# Reshaping a minibinder for a bacterial core-binding domain protein

The target is a bacterial protein that contains a core-binding (CB) domain. Its binding site spans several helices and loops, where many lysines and arginines lie alongside exposed hydrophobic side chains.

Target sequence: MYKFYDEVQELIDELQQTYGIKKSSLVFYKGRINKFFNDYMSQEYKDKPLNAITYYDINTFINKLPFGDAEKLNHYNSLKRFFDYTYLKKLTPELMSQVTRPEYQRPPKKILSDEEYDKLRDFIVCRDNNIKERLILGLFLFTGLSRMYIGAIVNSQFIYDRGVYKLMILQEGEVVLPLKAELQLIVHEYINSLTDDDNLKKVVPYDQNYISTYIGRLTTQILGKKHNPTTLSSTFIRKALSNGNYVWEVSKLTLESIVTIEKHVINSEDIFNRQTSILNRF

The starting design is a helical minibinder of 89 residues: DEIFDYGEYLLNDEGLSFYNAMSKVRDLIAKKRPDIDVEEEFKGFYEALNGEDAYDFLSDLSDADDELLRKIAKLFFKALDKEVKEANQ

Computed backbone of the complex, before any changes:
């Protein structure tokens, strides 16, 4: 075991709190940082203190990973955040400017086609279809919330206030979100079918695997092609951005980090021309 | 099967995280089952940035043609749920 492993874990926790890293992301972030310490440092540099780690150690680890460039880039990004933080804390010299960044252009986030979106919207708003199926699909497609938030909603989190339903999300403190008009009608119908005994029951009373299976089954039946829940929420985010809303506005609406929302912004052209355009608009 | 039992050992006896256990299982599949295209089957794992992506990966893996991959997906869903739930406390 790396001699200073406990100190590394404390620093990861500090970094998570300092930058507000979403807890579901921490699983991968922490795992990638610890692969460097558990697999590389622990093998040959077990007693090497943090301040003695070099950019060569980091380059060598990344180059030896038995993965393609996508995962090598993920390790680079995780280690960059960690070692930039240790540099800020004056525990290490600045290392990451000398580390070779793996070349990988991430594909755009997968979204529904306009035809697929329209078909799902038509299913969701059609009162003849099963109310629970409409509600769950509608939550993904019309809120942009992640499966972690949607999978935790209990019935009493739909708050009726001044003639409309709102959705209270508890994981980030008490955040109250508006609902699209399409969801208002569905939520009215759904809540009216419940009793007081149902208030604490989950809208989706299953684990995250079932959410994937459920959405996959419904999208296959409706569209003829399986889609993951993330494709539905990504479609919402992309439509919100394409309608001219700011990244931070969409971030607040979906409870995703600004970094996550930025991944949906399409960079179309020459950045210099874009920068010139910005400068000319005021 | 030897690879599935290894995954269970890594998760249950060694107590490895989801990421570390899956990484080791992928390596063993690549070594012991060269007929499985691990680059294609694990594309979602290599591209995963967070728990959301990991759930999508496991969902796709649960639809794989190879029965071993489907069993690995089921095993690792439980591990991911546990780890994400603990992180949210």
């Amino acid at each position: 075991m790396y001699k200073f492993y406990d100190e590394v874990q404390e620093l990861i926790d500090e970094l998570q709190q300092t930058y507000g890293i979403k807890k579901s992301s921490l699983v991968f972030y922490k795992g990638r940082i610890n692969k460097f310490f558990n697999d590389y440092m622990s093998q040959e540099y077990k007693d090497k203190p943090l301040n003695a780690i070099t950019y060569y150690d980091i380059n060598t680890f990344i180059n030896k990973l038995p993965f393609g460039d996508a995962e090598k880039l993920n390790h680079y990004n995780s280690l960059k955040r960690f070692f930039d933080y240790t540099y800020l804390k004056k525990l290490t010299p600045e290392l990451m400017s000398q580390v070779t960044r793996p070349e990988y252009q991430r594909p755009p986030k997968k979204i529904l086609s306009d035809e697929e979106y329209d078909k799902l919207r038509d299913f969701i708003v059609c009162r003849d279809n099963n109310i629970k199926e409409r509600l769950i699909l509608g939550l993904f497609l019309f809120t942009g919330l992640s499966r972690m938030y949607i999978g935790a909603i209990v019935n009493s989190q739909f708050i009726y206030d001044r003639g409309v339903y709102k959705l209270m999300i508890l994981q980030e403190g008490e955040v109250v979100l508006p609902l699209k008009a399409e969801l208002q009608l569905i939520v009215h119908e759904y809540i009216n079918s419940l009793t007081d005994d149902d208030n604490l029951k989950k809208v989706v009373p299953y684990d995250q695997n079932y959410i994937s299976t459920y959405i996959g089954r419904l999208t296959t039946q409706i569209l003829g092609k399986k889609h993951n829940p993330t494709t539905l929420s990504s479609t919402f985010i992309r439509k919100a951005l394409s309608n001219g809303n700011y990244v931070w506005e969409v971030s607040k609406l979906t409870l995703e980090s600004i970094v996550t929302i930025e991944k949906h912004v399409i960079n179309s052209e020459d950045i210099f021309n874009r920068q010139t355009s910005i400068l000319n608009r005021f | 099967d030897e690879i599935f039992d290894y995954g269970e050992y890594l998760l249950n006896d060694e107590g490895l995280s989801f990421y570390n256990a899956m990484s080791k299982v992928r390596d063993l599949i690549a070594k012991k089952r060269p007929d499985i295209d691990v680059e294609e089957e694990f594309k979602g794992f290599y591209e995963a940035l967070n728990g959301e992506d990991a759930y999508d990966f496991l969902s796709d893996l649960s639809d794989a043609d190879d029965e071993l991959l489907r069993k690995i997906a089921k095993l690792f869903f439980k591990a991911l749920d546990k780890e994400v739930k603990e992180a949210n406390q």

The binder's Phe18, Tyr19, Phe45, Ala48 and Ala54 gather around the target's Phe28, while its acidic fourth helix runs past the target's Lys109, Arg147 and Lys226. Each mutant is made from, and compared with, the best design so far, called the template. All structures and binding effects here are computed, and none is an experimental measurement.

## 1. What does p.Asp56Gly do?

Prediction: The mutant binds worse. In the template, Asp56 on binder helix 4 forms a salt bridge with the target's Arg147, hydrogen-bonds to its Thr230 and rests against its Asn228. Glycine has no side chain for these jobs and tends to loosen helices, which may be why the mutant cannot be placed reliably on the target.

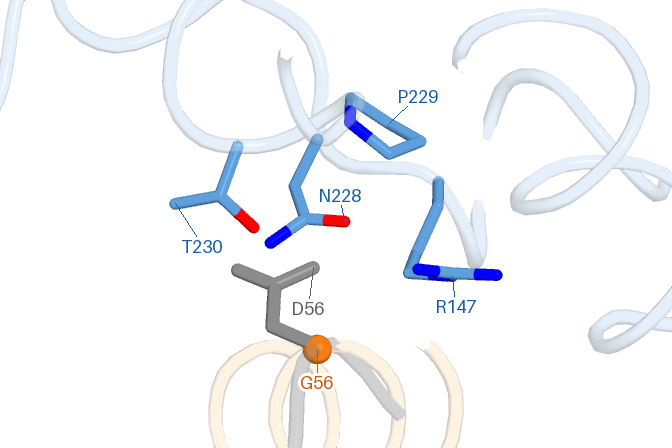
The p.Asp56Gly mutant laid onto the template's pose, with the old side chain gray, the new residue orange and target Arg147, Asn228 and Thr230 blue. Only one of the repeated predictions is pictured each time, with dashes for its possible hydrogen bonds; only those that persist from model to model count as bonds in the text.

## 2. How does p.Leu49Ile fare?

Prediction: Binding is about the same, so the template stays. Leu49, in a binder loop, lies against the target's Arg106 and Lys263, and isoleucine keeps only the Lys263 contact. Binder Ser23 also loses its hydrogen bond to target Lys35, at no evident cost.

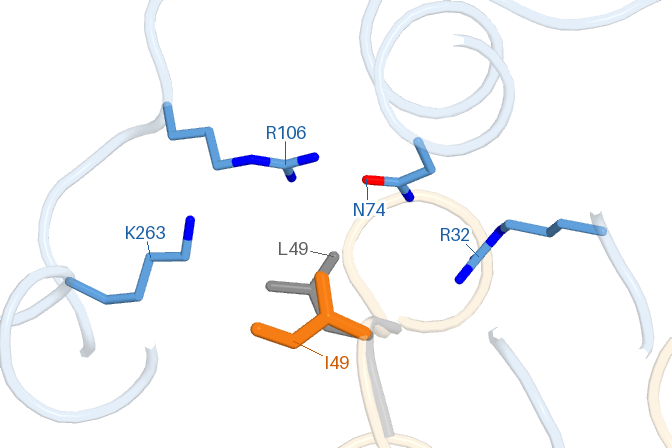
The p.Leu49Ile replacement among target Arg32, Asn74, Arg106 and Lys263.

## 3. What follows from p.Tyr46Leu + p.Gln89Met?

Prediction: There is no real change, and neither replacement is kept. On binder helix 3, leucine preserves Tyr46's contact with target Phe67 but not its backbone hydrogen bond to target Asn74. At the binder's tail, Gln89 only grazes target Lys23, and methionine finds no lasting partner.

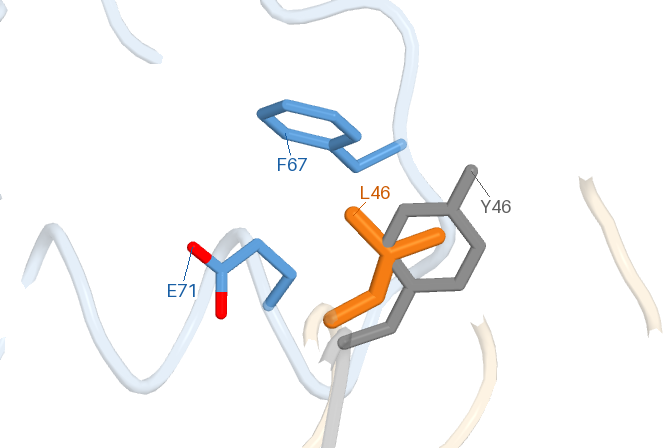
The p.Tyr46Leu replacement beside target Phe67 and Glu71.

## 4. What about p.Tyr55Phe + p.Leu80Asp?

Prediction: This pair brings a large loss. Tyr55 on binder helix 4 sits against the target's Arg147, Met148 and Gln208, while Leu80 on helix 5 just brushes target Val27. The mutant's pose is too uncertain to show new contacts. Removing the tyrosine hydroxyl may matter, or a charge in place of leucine may disturb the binder's fold, but the two effects cannot be separated.

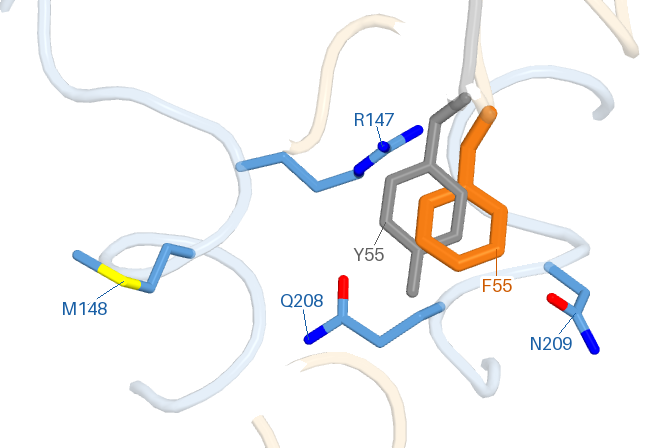
The p.Tyr55Phe replacement with target Arg147, Met148, Gln208 and Asn209.

## 5. What happens with p.Asp60Leu?

Prediction: The mutant binds far worse. Asp60 on binder helix 4 pairs with the charge of target Lys226 and hydrogen-bonds to target Asn228. Leucine can do neither, and no dependable binding arrangement emerges. A greasy side chain seems a poor match for this polar loop of the target.

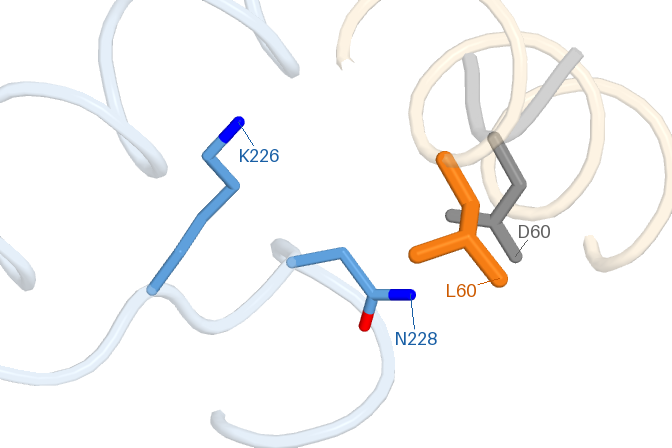
The p.Asp60Leu replacement facing target Lys226 and Asn228.

## 6. How does p.Glu39Met + p.Asp56Leu compare?

Prediction: The result is a large loss. Glu39 on binder helix 3 has no stable target partner in the template, whereas Asp56 engages the target's Arg147, Asn228 and Thr230. Where the mutant sits is unclear. Losing Asp56 is the likelier cause, since glycine there is also a predicted loss, though Met39 may contribute.

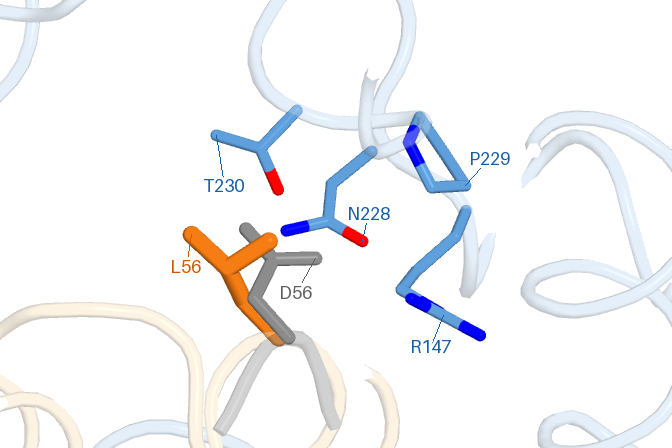
The p.Asp56Leu replacement, laid onto the template's pose, near target Arg147, Asn228 and Thr230.

## 7. What comes of p.Glu52His + p.Asp60Ile?

Prediction: Binding gets worse. Both replacements remove an acid from binder helix 4. In the template, Glu52 forms a salt bridge with target Lys22 and hydrogen-bonds to target Ser146 and the backbone of Arg147, while Asp60 holds the target's Lys226 and Asn228. The mutant has no trustworthy pose, but a poorer charge match with this basic surface is a plausible reason.

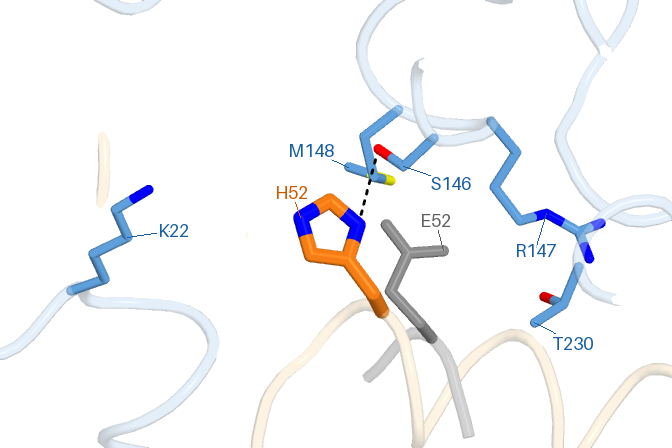
The p.Glu52His replacement among target Lys22, Ser146, Arg147 and Met148.

## 8. What does p.Gly51Ile + p.Asp53Glu do?

Prediction: The mutant binds better and becomes the template. At the start of binder helix 4, Ile51 keeps glycine's backbone hydrogen bond with target Ser24 and adds packing against the target's Ser24 and Val27. Glu53 maintains aspartate's salt bridge to target Lys109, and binder Tyr55 gains contact with target Asn209. The added hydrophobic surface is a tempting explanation, although neither replacement is tested alone.

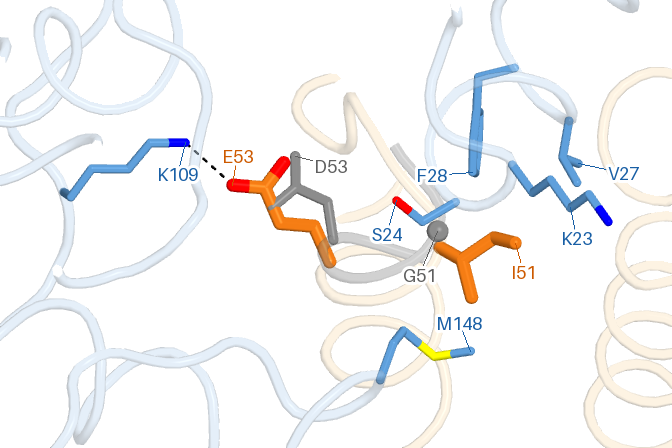
The p.Gly51Ile + p.Asp53Glu pair with target Ser24, Val27, Phe28 and Lys109.

## 9. What is the effect of p.Asn20Asp?

Prediction: Binding holds level, and the template is unchanged. Either side chain at this spot on binder helix 2 only skims target Gly31. Elsewhere, binder Asp56 gains packing against target Thr230, while binder Ala48 and Ile51 slip away from target Phe28 and Val27, respectively.

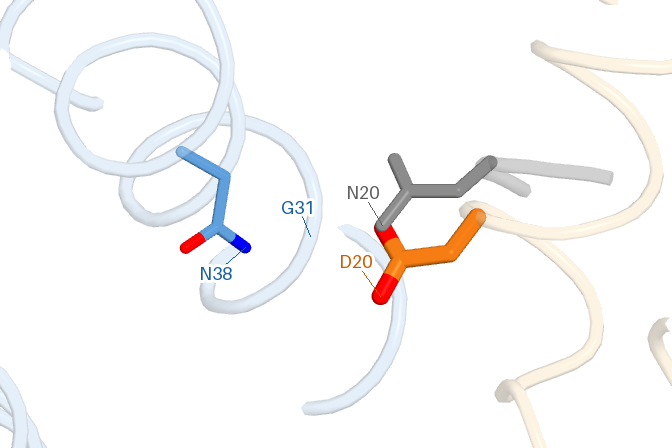
The p.Asn20Asp replacement near target Gly31 and Asn38.

## 10. How does p.Glu53Asp + p.Ala87Leu fare?

Prediction: The pair gives a gain, and both replacements carry forward. Binder position 53 returns to aspartate, still paired with target Lys109. On binder helix 5, Leu87 retains alanine's backbone hydrogen bond to target Lys23 and now also leans on that residue, whose long hydrocarbon stem can suit a leucine. Binder Glu52 gains a hydrogen bond to target Ser24, and binder Asp81 settles against target Asn209. Leu87 looks the likelier contributor, but it is not isolated.

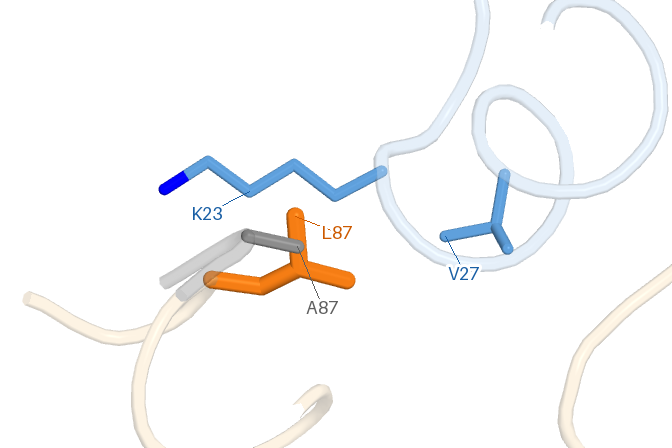
The p.Ala87Leu replacement beside target Lys23 and Val27.

## 11. What about p.Asp60Asn + p.Glu83Asp?

Prediction: This mutant binds far worse. In the current template, binder Asp60 hydrogen-bonds to target Asn228, and asparagine does the same. On binder helix 5, either acid at position 83 makes only glancing contact with target Val27. The contacts therefore do not explain the result. Losing the charge at position 60 would fit the earlier mutants there, though Asp83 could share the blame.

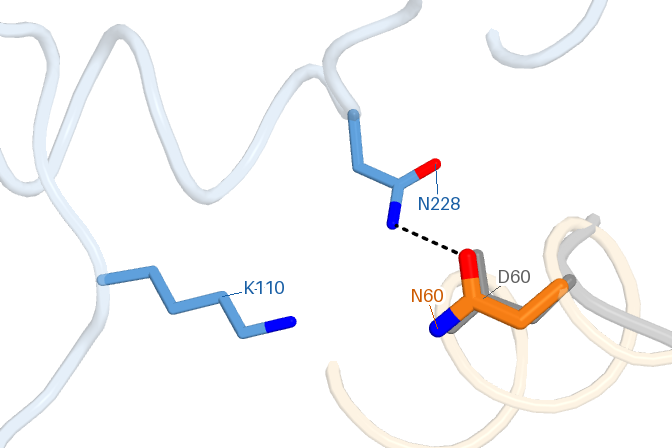
The p.Asp60Asn replacement with target Lys110 and Asn228.

## 12. What happens with p.Asp81Gln?

Prediction: It is a loss. Asp81 on binder helix 5 lies near the like charge of target Asp207, but it also nestles against target Asn209 and hydrogen-bonds to its backbone and side chain. Glutamine removes the repulsion yet keeps only the side-chain bond. Binder Glu52 also trades its hydrogen bonds to target Ser24 and Ser146 for a salt bridge with target Arg147. Aspartate's close fit appears to outweigh its awkward neighbor.

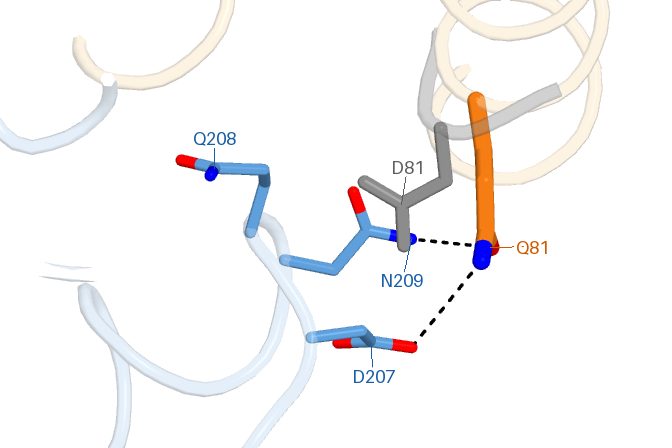
The p.Asp81Gln replacement facing target Asp207, Gln208 and Asn209.

## 13. What follows from p.Ser23Pro + p.Asp81Thr?

Prediction: Binding is far worse. On binder helix 2, proline gives up Ser23's hydrogen bond to target Lys35 and may distort the helix, which would fit binder Phe18 losing touch with target Phe28. Thr81 scarcely reaches target Asn209, forfeiting aspartate's hydrogen bonds, and binder Glu52 switches partners as in the previous mutant. Either replacement, or both, could be responsible.

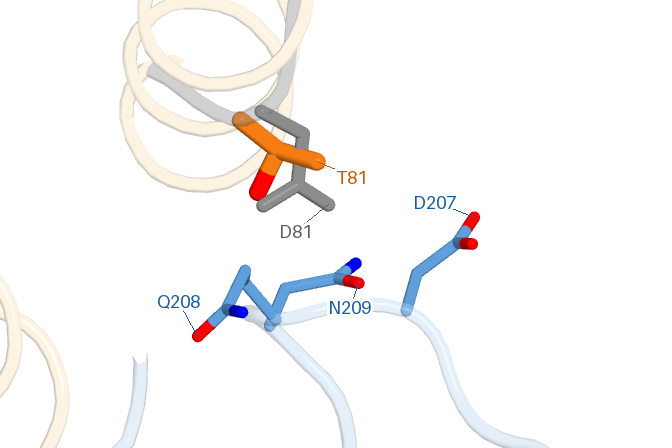
The p.Asp81Thr replacement near target Asp207, Gln208 and Asn209.

## 14. How does p.Asn20Tyr compare?

Prediction: Binding is essentially unchanged, so the replacement is not kept. Binder Asn20 hardly meets target Gly31, whereas tyrosine lies along the target's Asn34 and Lys35 and hydrogen-bonds to their backbone. Extra contacts do not always add up to a predicted gain.

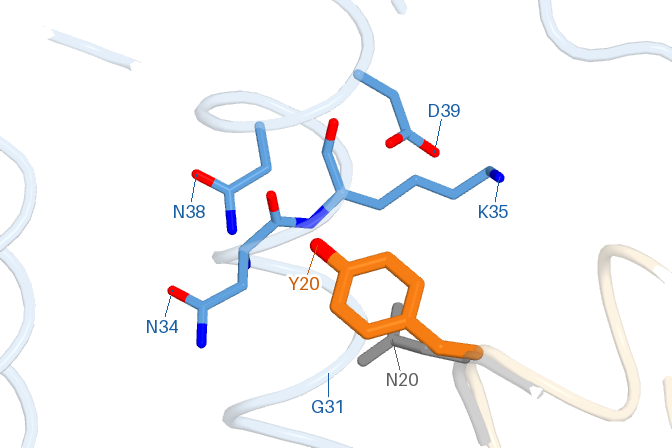
The p.Asn20Tyr replacement alongside target Gly31, Asn34 and Lys35.

## 15. What comes of p.Tyr46Ser?

Prediction: The mutant binds far better and becomes the template. Tyr46 on binder helix 3 rests on target Phe67, while serine instead contacts and hydrogen-bonds to target Glu71. It keeps the backbone hydrogen bond to target Asn74 and adds another to target Arg32.

Binder helix 2 adjusts too: Arg26 forms a salt bridge with target Glu71, Ala30 meets target Phe67, and Asn20 bonds to the backbone of target Gly31. In exchange, binder Tyr19, Asn50 and Glu52 lose links to the target's Glu71, Ser25 and Ser24, respectively. Since the mutant carrying Leu46 shows no predicted gain, a small polar residue may be what lets the surfaces fit more closely.

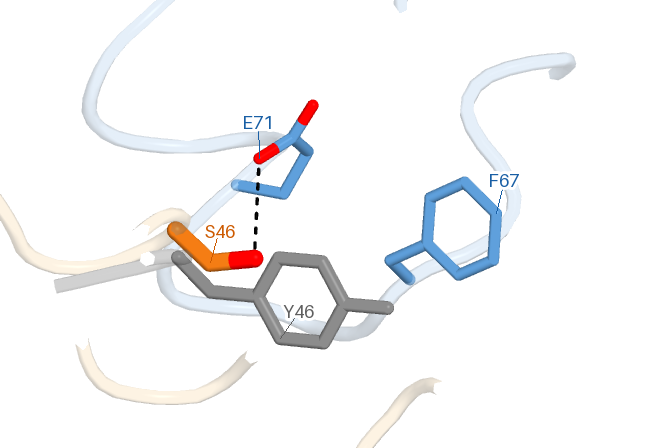
The p.Tyr46Ser replacement beside target Phe67 and Glu71.

## 16. What is the effect of p.Glu52Asp?

Prediction: Binding is about the same, and the template stands. Binder Glu52 hydrogen-bonds to target Ser146 and lies against both it and Arg147. The shorter aspartate keeps only the Arg147 contact and sits near the like charge of target Glu256. The contacts do not show why this is tolerated.

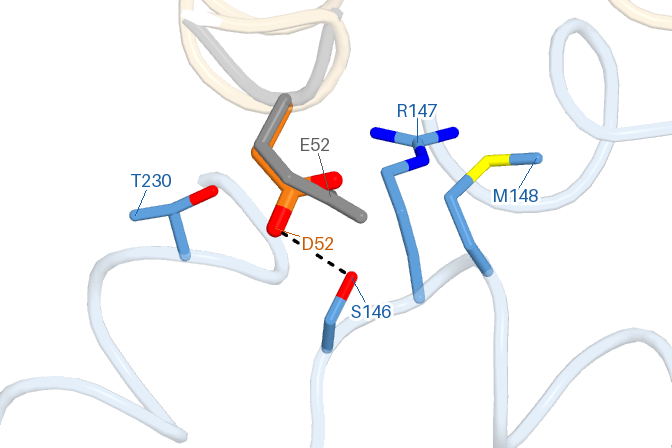
The p.Glu52Asp replacement among target Ser146, Arg147, Met148 and Thr230.

## The resulting design

The best design is mutant 15, which differs from the start by p.Tyr46Ser + p.Gly51Ile + p.Ala87Leu. It is predicted to bind far better than the starting design, and its interface is modelled with confidence.

Final sequence: DEIFDYGEYLLNDEGLSFYNAMSKVRDLIAKKRPDIDVEEEFKGFSEALNIEDAYDFLSDLSDADDELLRKIAKLFFKALDKEVKELNQ

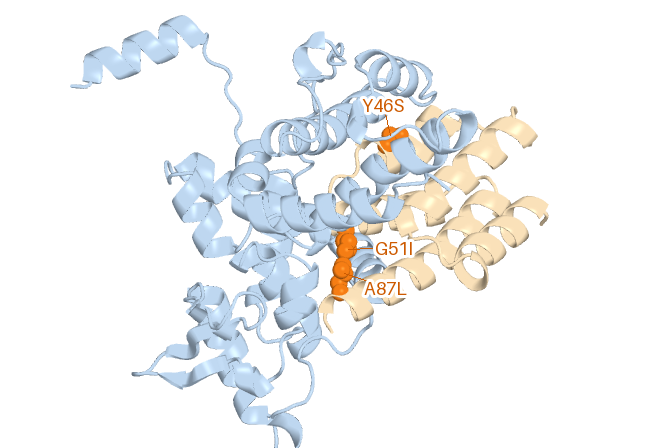
The whole final complex, with the target pale blue, the binder pale orange and the side chains that differ from the start as orange spheres.

## What this target wants from a binder

The predictions favor hydrophobic cover for the target's exposed rings: binder Phe18, Tyr19, Ala48 and Ala54 around target Phe28, and binder Arg26, Ala30, Val38 and Glu39 lending their hydrocarbon portions to target Phe67. Nearby, they favor a small, polar serine at binder position 46, the only predicted gain traced to a single replacement. Larger aliphatic residues at binder positions 51 and 87, against target Ser24 and Lys23, each feature in a favorable pair.

They also favor an acidic helix 4, especially Asp56 and Asp60 near target Asn228 and an acid at position 53 for target Lys109, along with Asp81 on helix 5 against target Asn209. Binder positions 20, 49 and 52 tolerate some variation. The changes to avoid are those that strip the aspartate from position 56, 60 or 81, since every such mutant is predicted to bind worse. Proline in helix 2 and the p.Tyr55Phe + p.Leu80Asp combination also look risky, though that evidence comes only from paired replacements.